Scientist: The target is a CarD family transcriptional regulator from Neglectibacter timonensis, possibly just one domain of it, and the binder is a nanobody.

Target: MFQLGEHVMHPQQGVCKITDRITMDAREYYVLSPLSDHKLKLYIPILSSKKIGVRVLASEAELRSLYQEAEQADTPWIADRNARFRLYDESVQNGDLLEILKLSKMLHARRKEKLLTGRDKSFLDCVSRCTLSEFNFVCSGIS

Starting nanobody: QVQLVESGGGLVQPGRSLRLSCAASGYTVSAVEMAWYRQAPGKQRELVASIKRDGSTNYADSVKGRFTISRDNGKNTVYLQMNSLKPEDTAVYYCNVAGTFYWGQGTQVTVSS

Folding the sequences together gives this model.
């Protein structure tokens, strides 16, 4: 169970703060406020929060290790579009942060070469924003 | 999309100056630690300078007093002012979001007489 004021990771919105816990129509919800947009409120059923992909933030040690592992990994371009898109879906569905980082690295390298499709750009935009949000919040702790 | 584009490299004589720019998009440069690295032929990439979120800076010993890292948050750009250039400063210079795999493409700096 997450507490009021705790920061959590939302798979689409990045780092969020839990601002309230409410009951609507006999169901309990977390109210999340993304750090990226204070005006947005997300109502997440507490019983479904894990299934939706809401999670605790990774530790600084874990994030630094994962980014280093992704940096050292060989991330060759995957030319088969269907194989690439399947990996995008699977990485997010499985919550596989290392795989998400490796795919982000692959796509970032190709973005400079201007080979990305619209689906590649959409995936990169979403996951890079969310993963950088987490890294900056957790690892860049200075007032 | 996260993007870093370096510019300002070139061929210069020893003792001259260059200013490198790193134009960033897809994130805010003041929200992260930004770094300049360089890599000379046959050498490992080395940290040159970094600027933390709070504005504090760090420099490699070989460039202290000659190089200055700074940022312009209005332009979302990080700079490396390189004064009193020496032949040993010859390298490709890279902008990087520190601790991540987000690198620019690099800009060549060549210092020769």
């Amino acid at each position: 169970m997450f507490q009021l004021g705790e920061h959590v990771m939302h798979p689409q919105q990045g780092v969020c703060k839990i601002t309230d816990r409410i009951t609507m129509d006999a169901r309990e919800y977390y109210v999340l406020s993304p750090l990226s947009d204070h005006k947005l409120k997300l109502y997440i059923p507490i019983l479904s929060s894990k299934k939706i992909g809401v999670r605790v933030l990774a530790s600084e040690a874990e994030l630094r290790s994962l980014y280093q592992e992704a940096e050292q990994a060989d991330t060759p371009w995957i030319a088969d579009r269907n194989a690439r898109f399947r990996l995008y879906d699977e990485s997010v569905q499985n919550g596989d942060l290392l795989e998400i980082l490796k795919l982000s690295k692959m796509l970032h390298a190709r973005r400079k070469e201007k080979l990305l499709t619209g689906r590649d750009k959409s995936f990169l935009d979403c996951v890079s924003r969310c993963t950088l949000s987490e890294f900056n919040f957790v690892c860049s702790g200075i007032s | 999309q996260v993007q870093l584009v370096e510019s300002g490299g070139g061929l210069v004589q020893p003792g001259r100056s260059l200013r490198l720019s790193c134009a960033a998009s897809g994130y805010t440069v003041s929200a992260v630690e930004m770094a300049w690295y360089r890599q000379a032929p046959g050498k490992q990439r080395e940290l040159v300078a970094s600027i933390k979120r709070d504005g504090s800076t760090n420099y490699a010993d070989s460039v202290k007093g000659r190089f200055t890292i700074s940022r312009d948050n209005g332009k979302n750009t990080v700079y490396l002012q390189m004064n009193s250039l020496k032949p040993e400063d010859t390298a490709v210079y890279y902008c990087n979001v520190a601790g991540t795999f987000y690198w620019g493409q690099g800009t060549q700096v060549t210092v020769s007489s």

Where is the site?

Colleague: It is mostly helical, covering parts of the target's E60 to Q72, L101 to K112 and T131 to C139, plus the loop from S140 to I142. Numbering is sequential along each chain, with no antibody scheme. All structures and binding outcomes here are computer predictions, not measurements.

Scientist: The first round is T100S in the nanobody's CDR3, where threonine rests against the target's Y67 and F135. What happens?

Colleague: It ranks worse, and the starting design remains the running best. No reliable binding arrangement emerges. Serine lacks threonine's methyl group, which may help it fit against those rings.

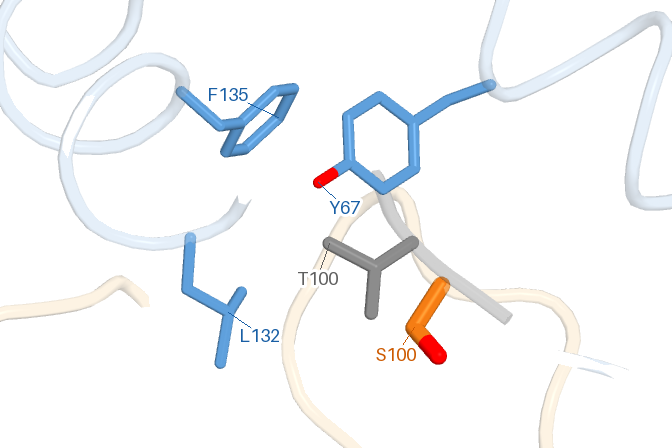
T100S laid onto the starting design's pose near Y67, L132 and F135, with the old side chain gray, the new one orange and target residues blue. Dashes in these pictures mark polar contacts in a single prediction; the text counts only contacts that most of the models share.

Scientist: What about Y102Q? This CDR3 tyrosine touches the target's H108, S128 and L132.

Colleague: Predicted affinity is higher, making this the running best. Glutamine keeps only H108, and the nanobody repositions. Its N-terminus gives up some contacts, but its E33 and K52 form salt bridges with the target's R64 and E60, respectively. Removing the ring probably allows this better seating.

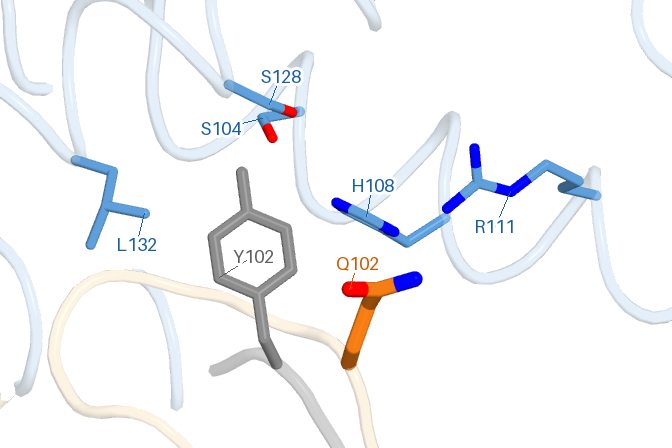
Y102Q with target residues S104, H108, R111, S128 and L132.

Scientist: Then K52Q, in CDR2. The lysine pairs with the target's E60 but also lies near the positive R64.

Colleague: Computed binding goes down sharply, with no dependable placement of the nanobody. The attraction to E60 seems to outweigh any repulsion from R64, so lysine stays.

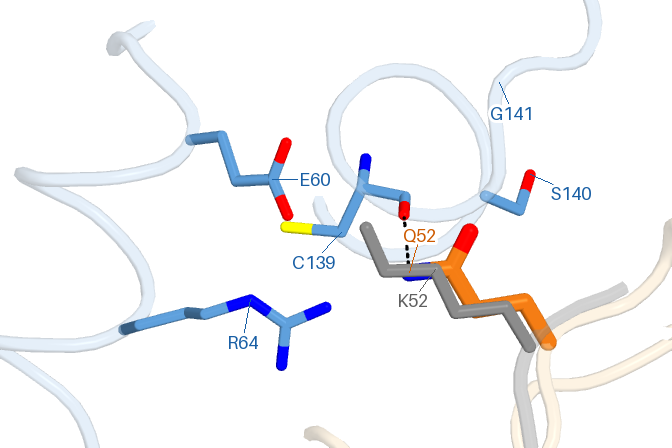
K52Q with target residues E60, R64, C139, S140 and G141.

Scientist: And G99F? This CDR3 glycine makes a backbone hydrogen bond to the target's Y67.

Colleague: That is a predicted gain, and it joins Y102Q in the running best. The new ring nestles among the target's L63, Y67, L101, T131 and F135, likely filling a hydrophobic pocket that glycine leaves empty. The nanobody's framework R45 also gains a salt bridge to the target's E71.

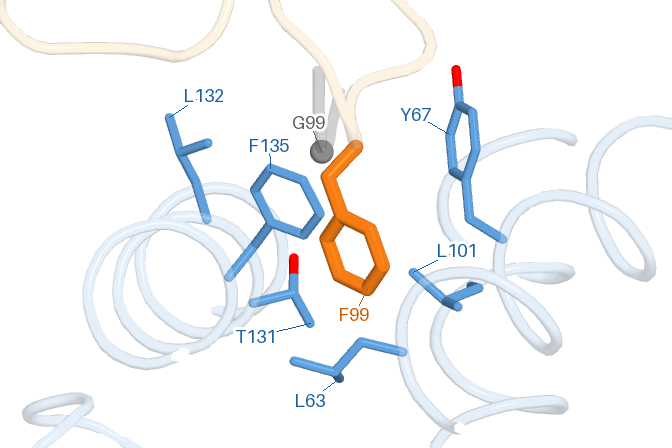
G99F with target residues L63, Y67, L101, T131, L132 and F135.

Scientist: How does R53K fare? In CDR2, the arginine hydrogen-bonds to the backbone of the target's N136 and touches S140.

Colleague: It is predicted to be harmless, ranking about level, and the running best is unchanged. Lysine keeps S140 without the hydrogen bond, while the nanobody's D54 reaches the target's I142. Arginine's bond appears dispensable.

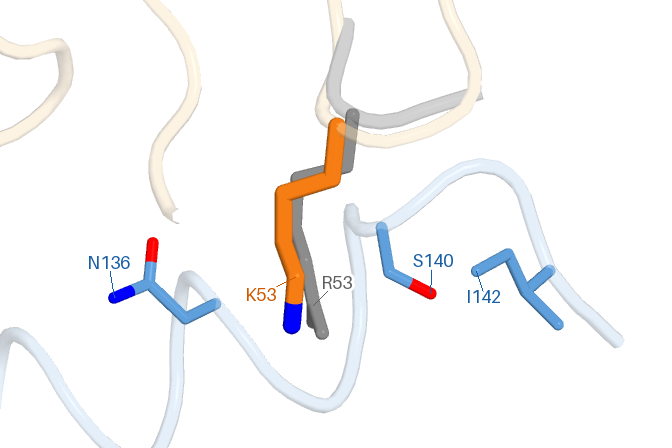
R53K with target residues N136, S140 and I142.

Scientist: Next is T100E. The threonine now touches the target's L132 and hydrogen-bonds to Y67 through its backbone.

Colleague: Predicted affinity is lower. The backbone bond survives, but both this position and the nanobody's V97 lose the target's L132. A charged side chain probably suits that nonpolar surface poorly.

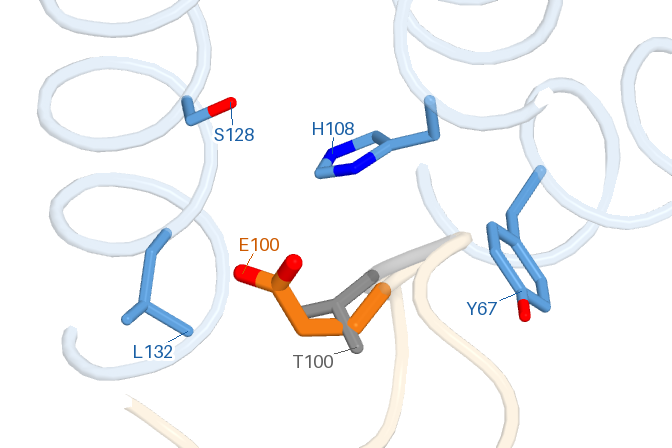
T100E with target residues Y67, H108, S128 and L132.

Scientist: What does R53Q do? It replaces the same arginine, with its bond to the target's N136 backbone and its contact with S140.

Colleague: Computed binding goes up, and the running best now carries Y102Q+G99F+R53Q. Glutamine hydrogen-bonds to N136 and keeps S140, while the nanobody's K52 gains a bond to the backbone of the target's C139. A shorter, neutral amide may fit this helix end better than either long, positive side chain.

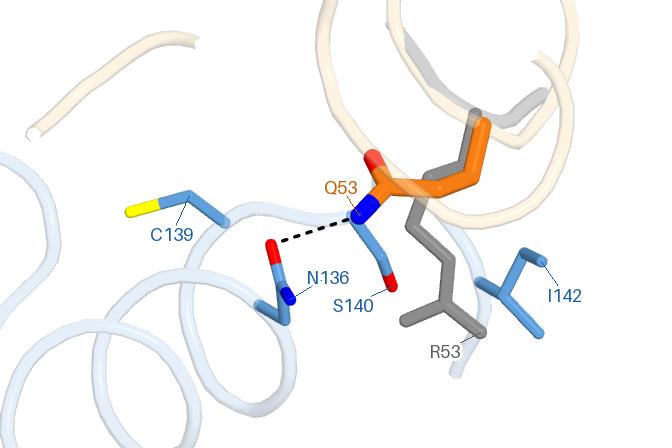
R53Q with target residues N136, C139, S140 and I142.

Scientist: Now E33Q, in CDR1. The glutamate forms a salt bridge with the target's R64 and lies against F135.

Colleague: The predicted loss is large. The nanobody settles differently, with glutamine hydrogen-bonding to the target's N136 and C139. The salt bridges to the target's R64, E60 and E71 all disappear, suggesting that this negative charge holds the wider arrangement in place.

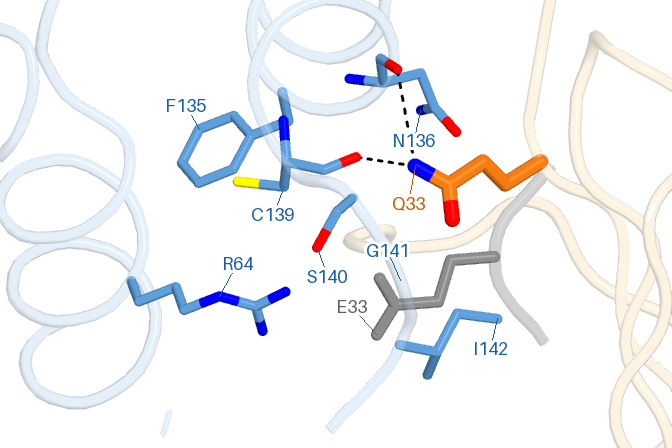
E33Q with target residues R64, F135, N136, C139, S140, G141 and I142.

Scientist: And E33N, at that same glutamate beside the target's R64 and F135?

Colleague: It ranks far worse, and the prediction finds no convincing complex. Asparagine is both neutral and shorter, so it presumably cannot replace the pairing with R64.

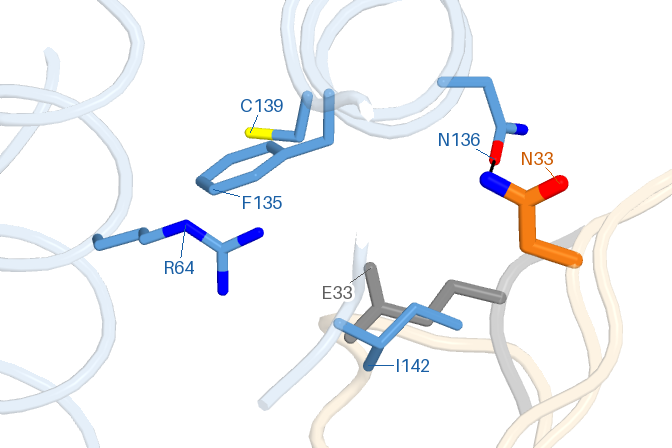
E33N with target residues R64, F135, N136, C139 and I142.

Scientist: What about Y27F? This CDR1 tyrosine leans on the target's L132.

Colleague: It is predicted to be harmful. Phenylalanine makes no consistent contact with the target, and the nanobody's E33 and A98 lose the target's F135. The hydroxyl may help position the ring, though the contacts don't show how.

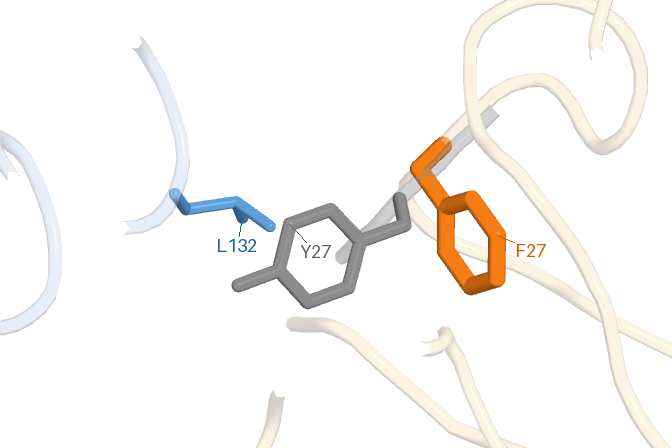
Y27F with target residue L132.

Scientist: Then V97E, in CDR3, where valine also meets the target's L132.

Colleague: Predicted affinity is much lower. Glutamate only grazes L132, and the nanobody's K52 and Q53 lose their hydrogen bonds to the target's C139 and N136. Putting a charge beside a leucine probably disturbs the fit well beyond this position.

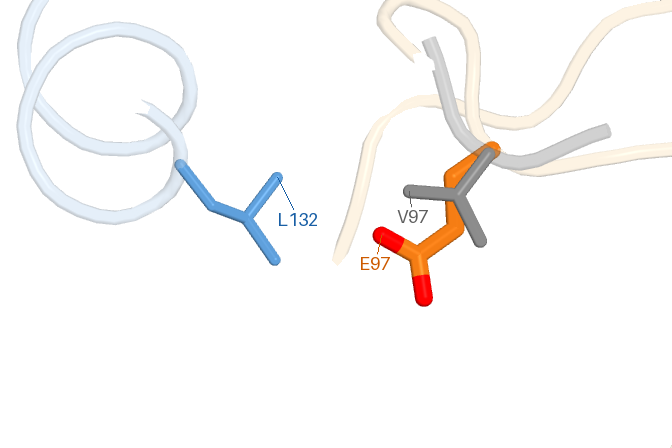
V97E with target residue L132.

Scientist: How about F101L? This CDR3 phenylalanine lies among the target's Y67, A70, E71, L101, S104, K105 and H108.

Colleague: Computed binding goes down a long way. Leucine retains most of those neighbours but loses S104 and H108, and CDR2's hold on the target's N136 and S140 loosens. Spanning this space between helices seems to take a broad, flat ring.

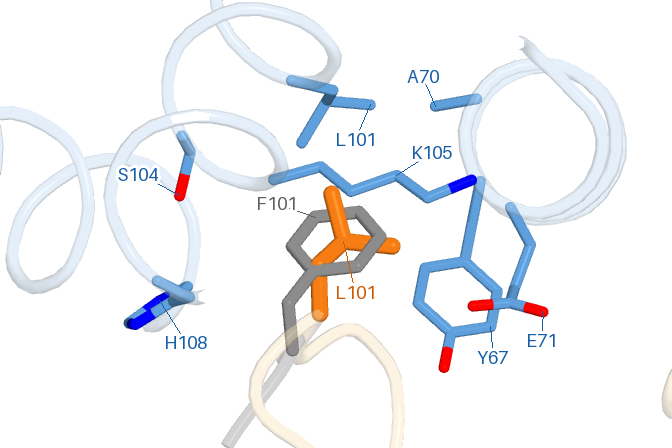
F101L with target residues Y67, A70, E71, L101, S104, K105 and H108.

Scientist: What happens with E33Y, replacing the glutamate that pairs with the target's R64 and touches F135?

Colleague: It brings a heavy predicted loss, with no trustworthy docking. Tyrosine could in principle lie against either residue, but like both amides it lacks the negative charge, which is the likely common cause.

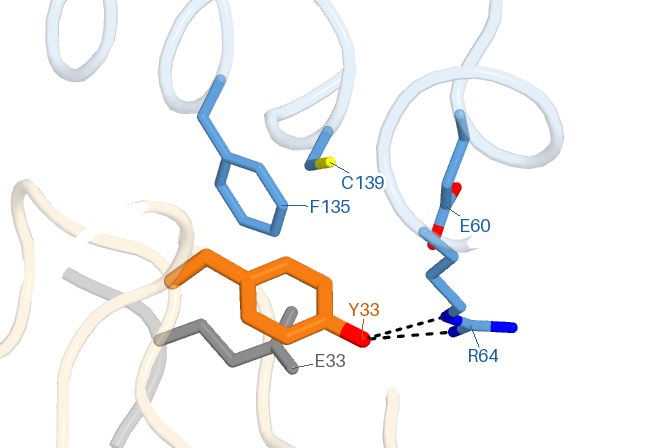
E33Y with target residues E60, R64, F135 and C139.

Scientist: T100S comes up again, on the current running best. Here threonine has its backbone bond to the target's Y67 and its contact with L132.

Colleague: This time it ranks far worse. Serine keeps the backbone bond but loses L132, and the nanobody's E33 and A98 part from the target's F135. The methyl group appears to matter in both settings.

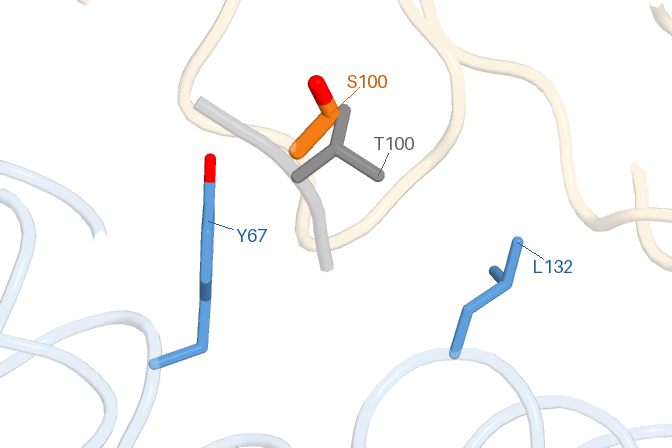
T100S with target residues Y67 and L132.

Scientist: And T100Y, with a larger side chain replacing that threonine by the target's Y67 and L132?

Colleague: It is predicted to be very harmful. Tyrosine keeps both contacts and adds the target's H108, yet CDR2 loses hydrogen bonds to the target's N136 and S140. Its bulk may nudge the nanobody out of place. Taken with serine and glutamate, this suggests that threonine's compact, branched shape is what fits.

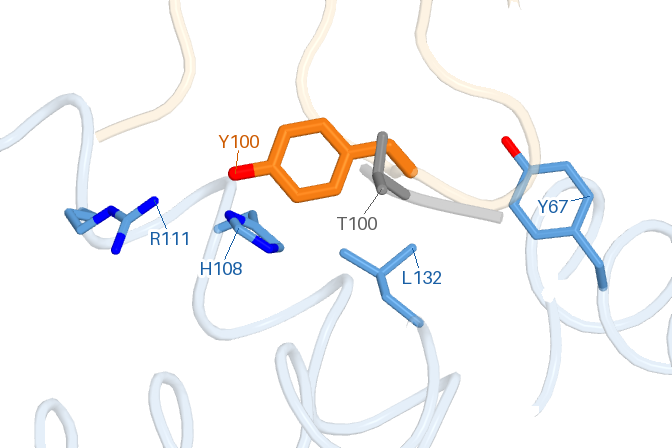
T100Y with target residues Y67, H108, R111 and L132.

Scientist: What about F99W? The phenylalanine sits among the target's L63, Y67, L101, T131 and F135.

Colleague: Predicted affinity is far lower. Tryptophan retains Y67 and F135 but trades L63, L101 and T131 for R64 and C139. It is probably too large to sit in the pocket as phenylalanine does.

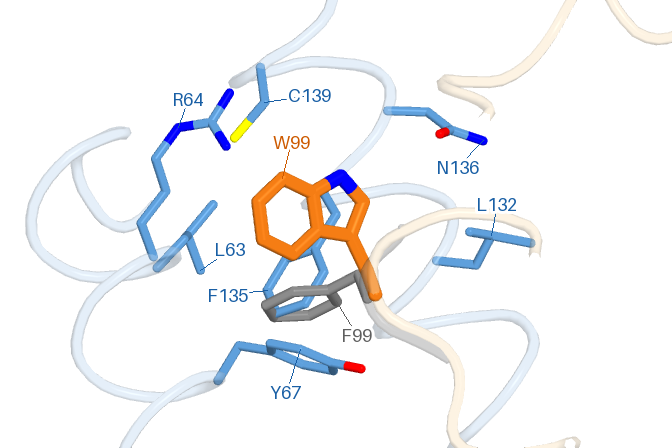
F99W with target residues L63, R64, Y67, L132, F135, N136 and C139.

Scientist: And Y27I, at the CDR1 tyrosine that touches the target's L132?

Colleague: Computed binding goes down. Like phenylalanine, isoleucine has no lasting contact with the target. Hydrophobicity alone seems insufficient, and tyrosine's reach or hydroxyl may be needed.

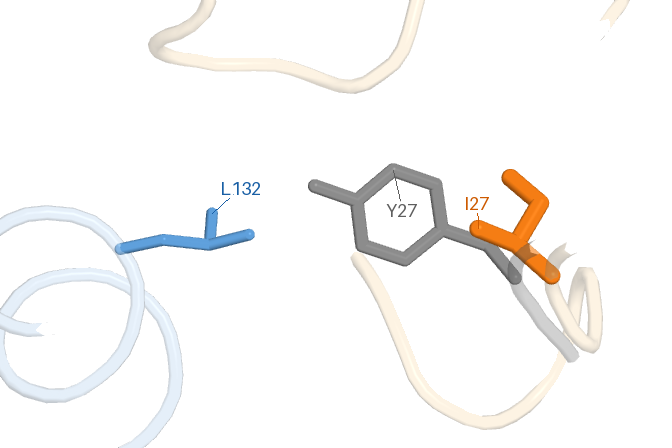
Y27I with target residue L132.

Scientist: Which design comes out best overall?

Colleague: The one with Y102Q+G99F+R53Q, from round seven. It ranks far better than the start, and its interface is predicted with confidence.

Final nanobody: QVQLVESGGGLVQPGRSLRLSCAASGYTVSAVEMAWYRQAPGKQRELVASIKQDGSTNYADSVKGRFTISRDNGKNTVYLQMNSLKPEDTAVYYCNVAFTFQWGQGTQVTVSS

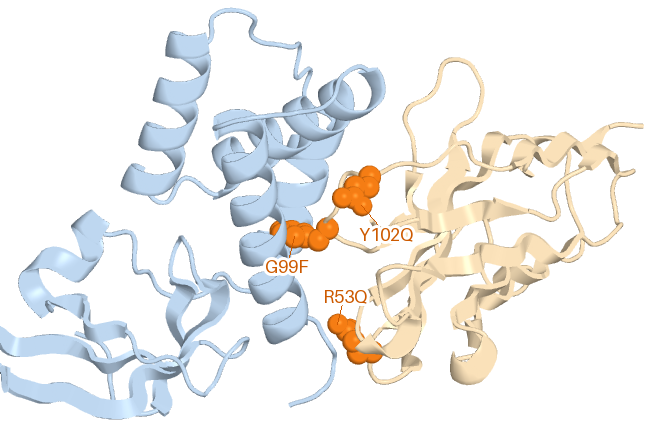
The whole final complex, with the target pale blue, the nanobody pale orange and side chains that differ from the start as orange spheres.

Scientist: So what does this target want from a binder?

Colleague: The predictions favor a hydrophobic core with phenylalanines at nanobody positions 99 and 101, on either of which the target's Y67 and L101 rest. Beside them, the nanobody's Y27, V97 and T100 cover the target's L132.

They also favor matched charges around that core: the nanobody's E33 against the target's R64, and its K52 against E60. Framework R45 pairs with the target's E71 too, though no mutation tests it. Glutamine is preferred at nanobody position 53, for the target's N136, and at 102, where it seems to allow better seating than tyrosine.

The changes they disfavor are removing the charge at 33 or 52, putting glutamate at 97 or 100, and replacing tyrosine at 27 with a purely nonpolar residue. Size matters as well, so avoid a larger ring at 99, a smaller side chain at 101, and either shrinking or enlarging threonine at 100.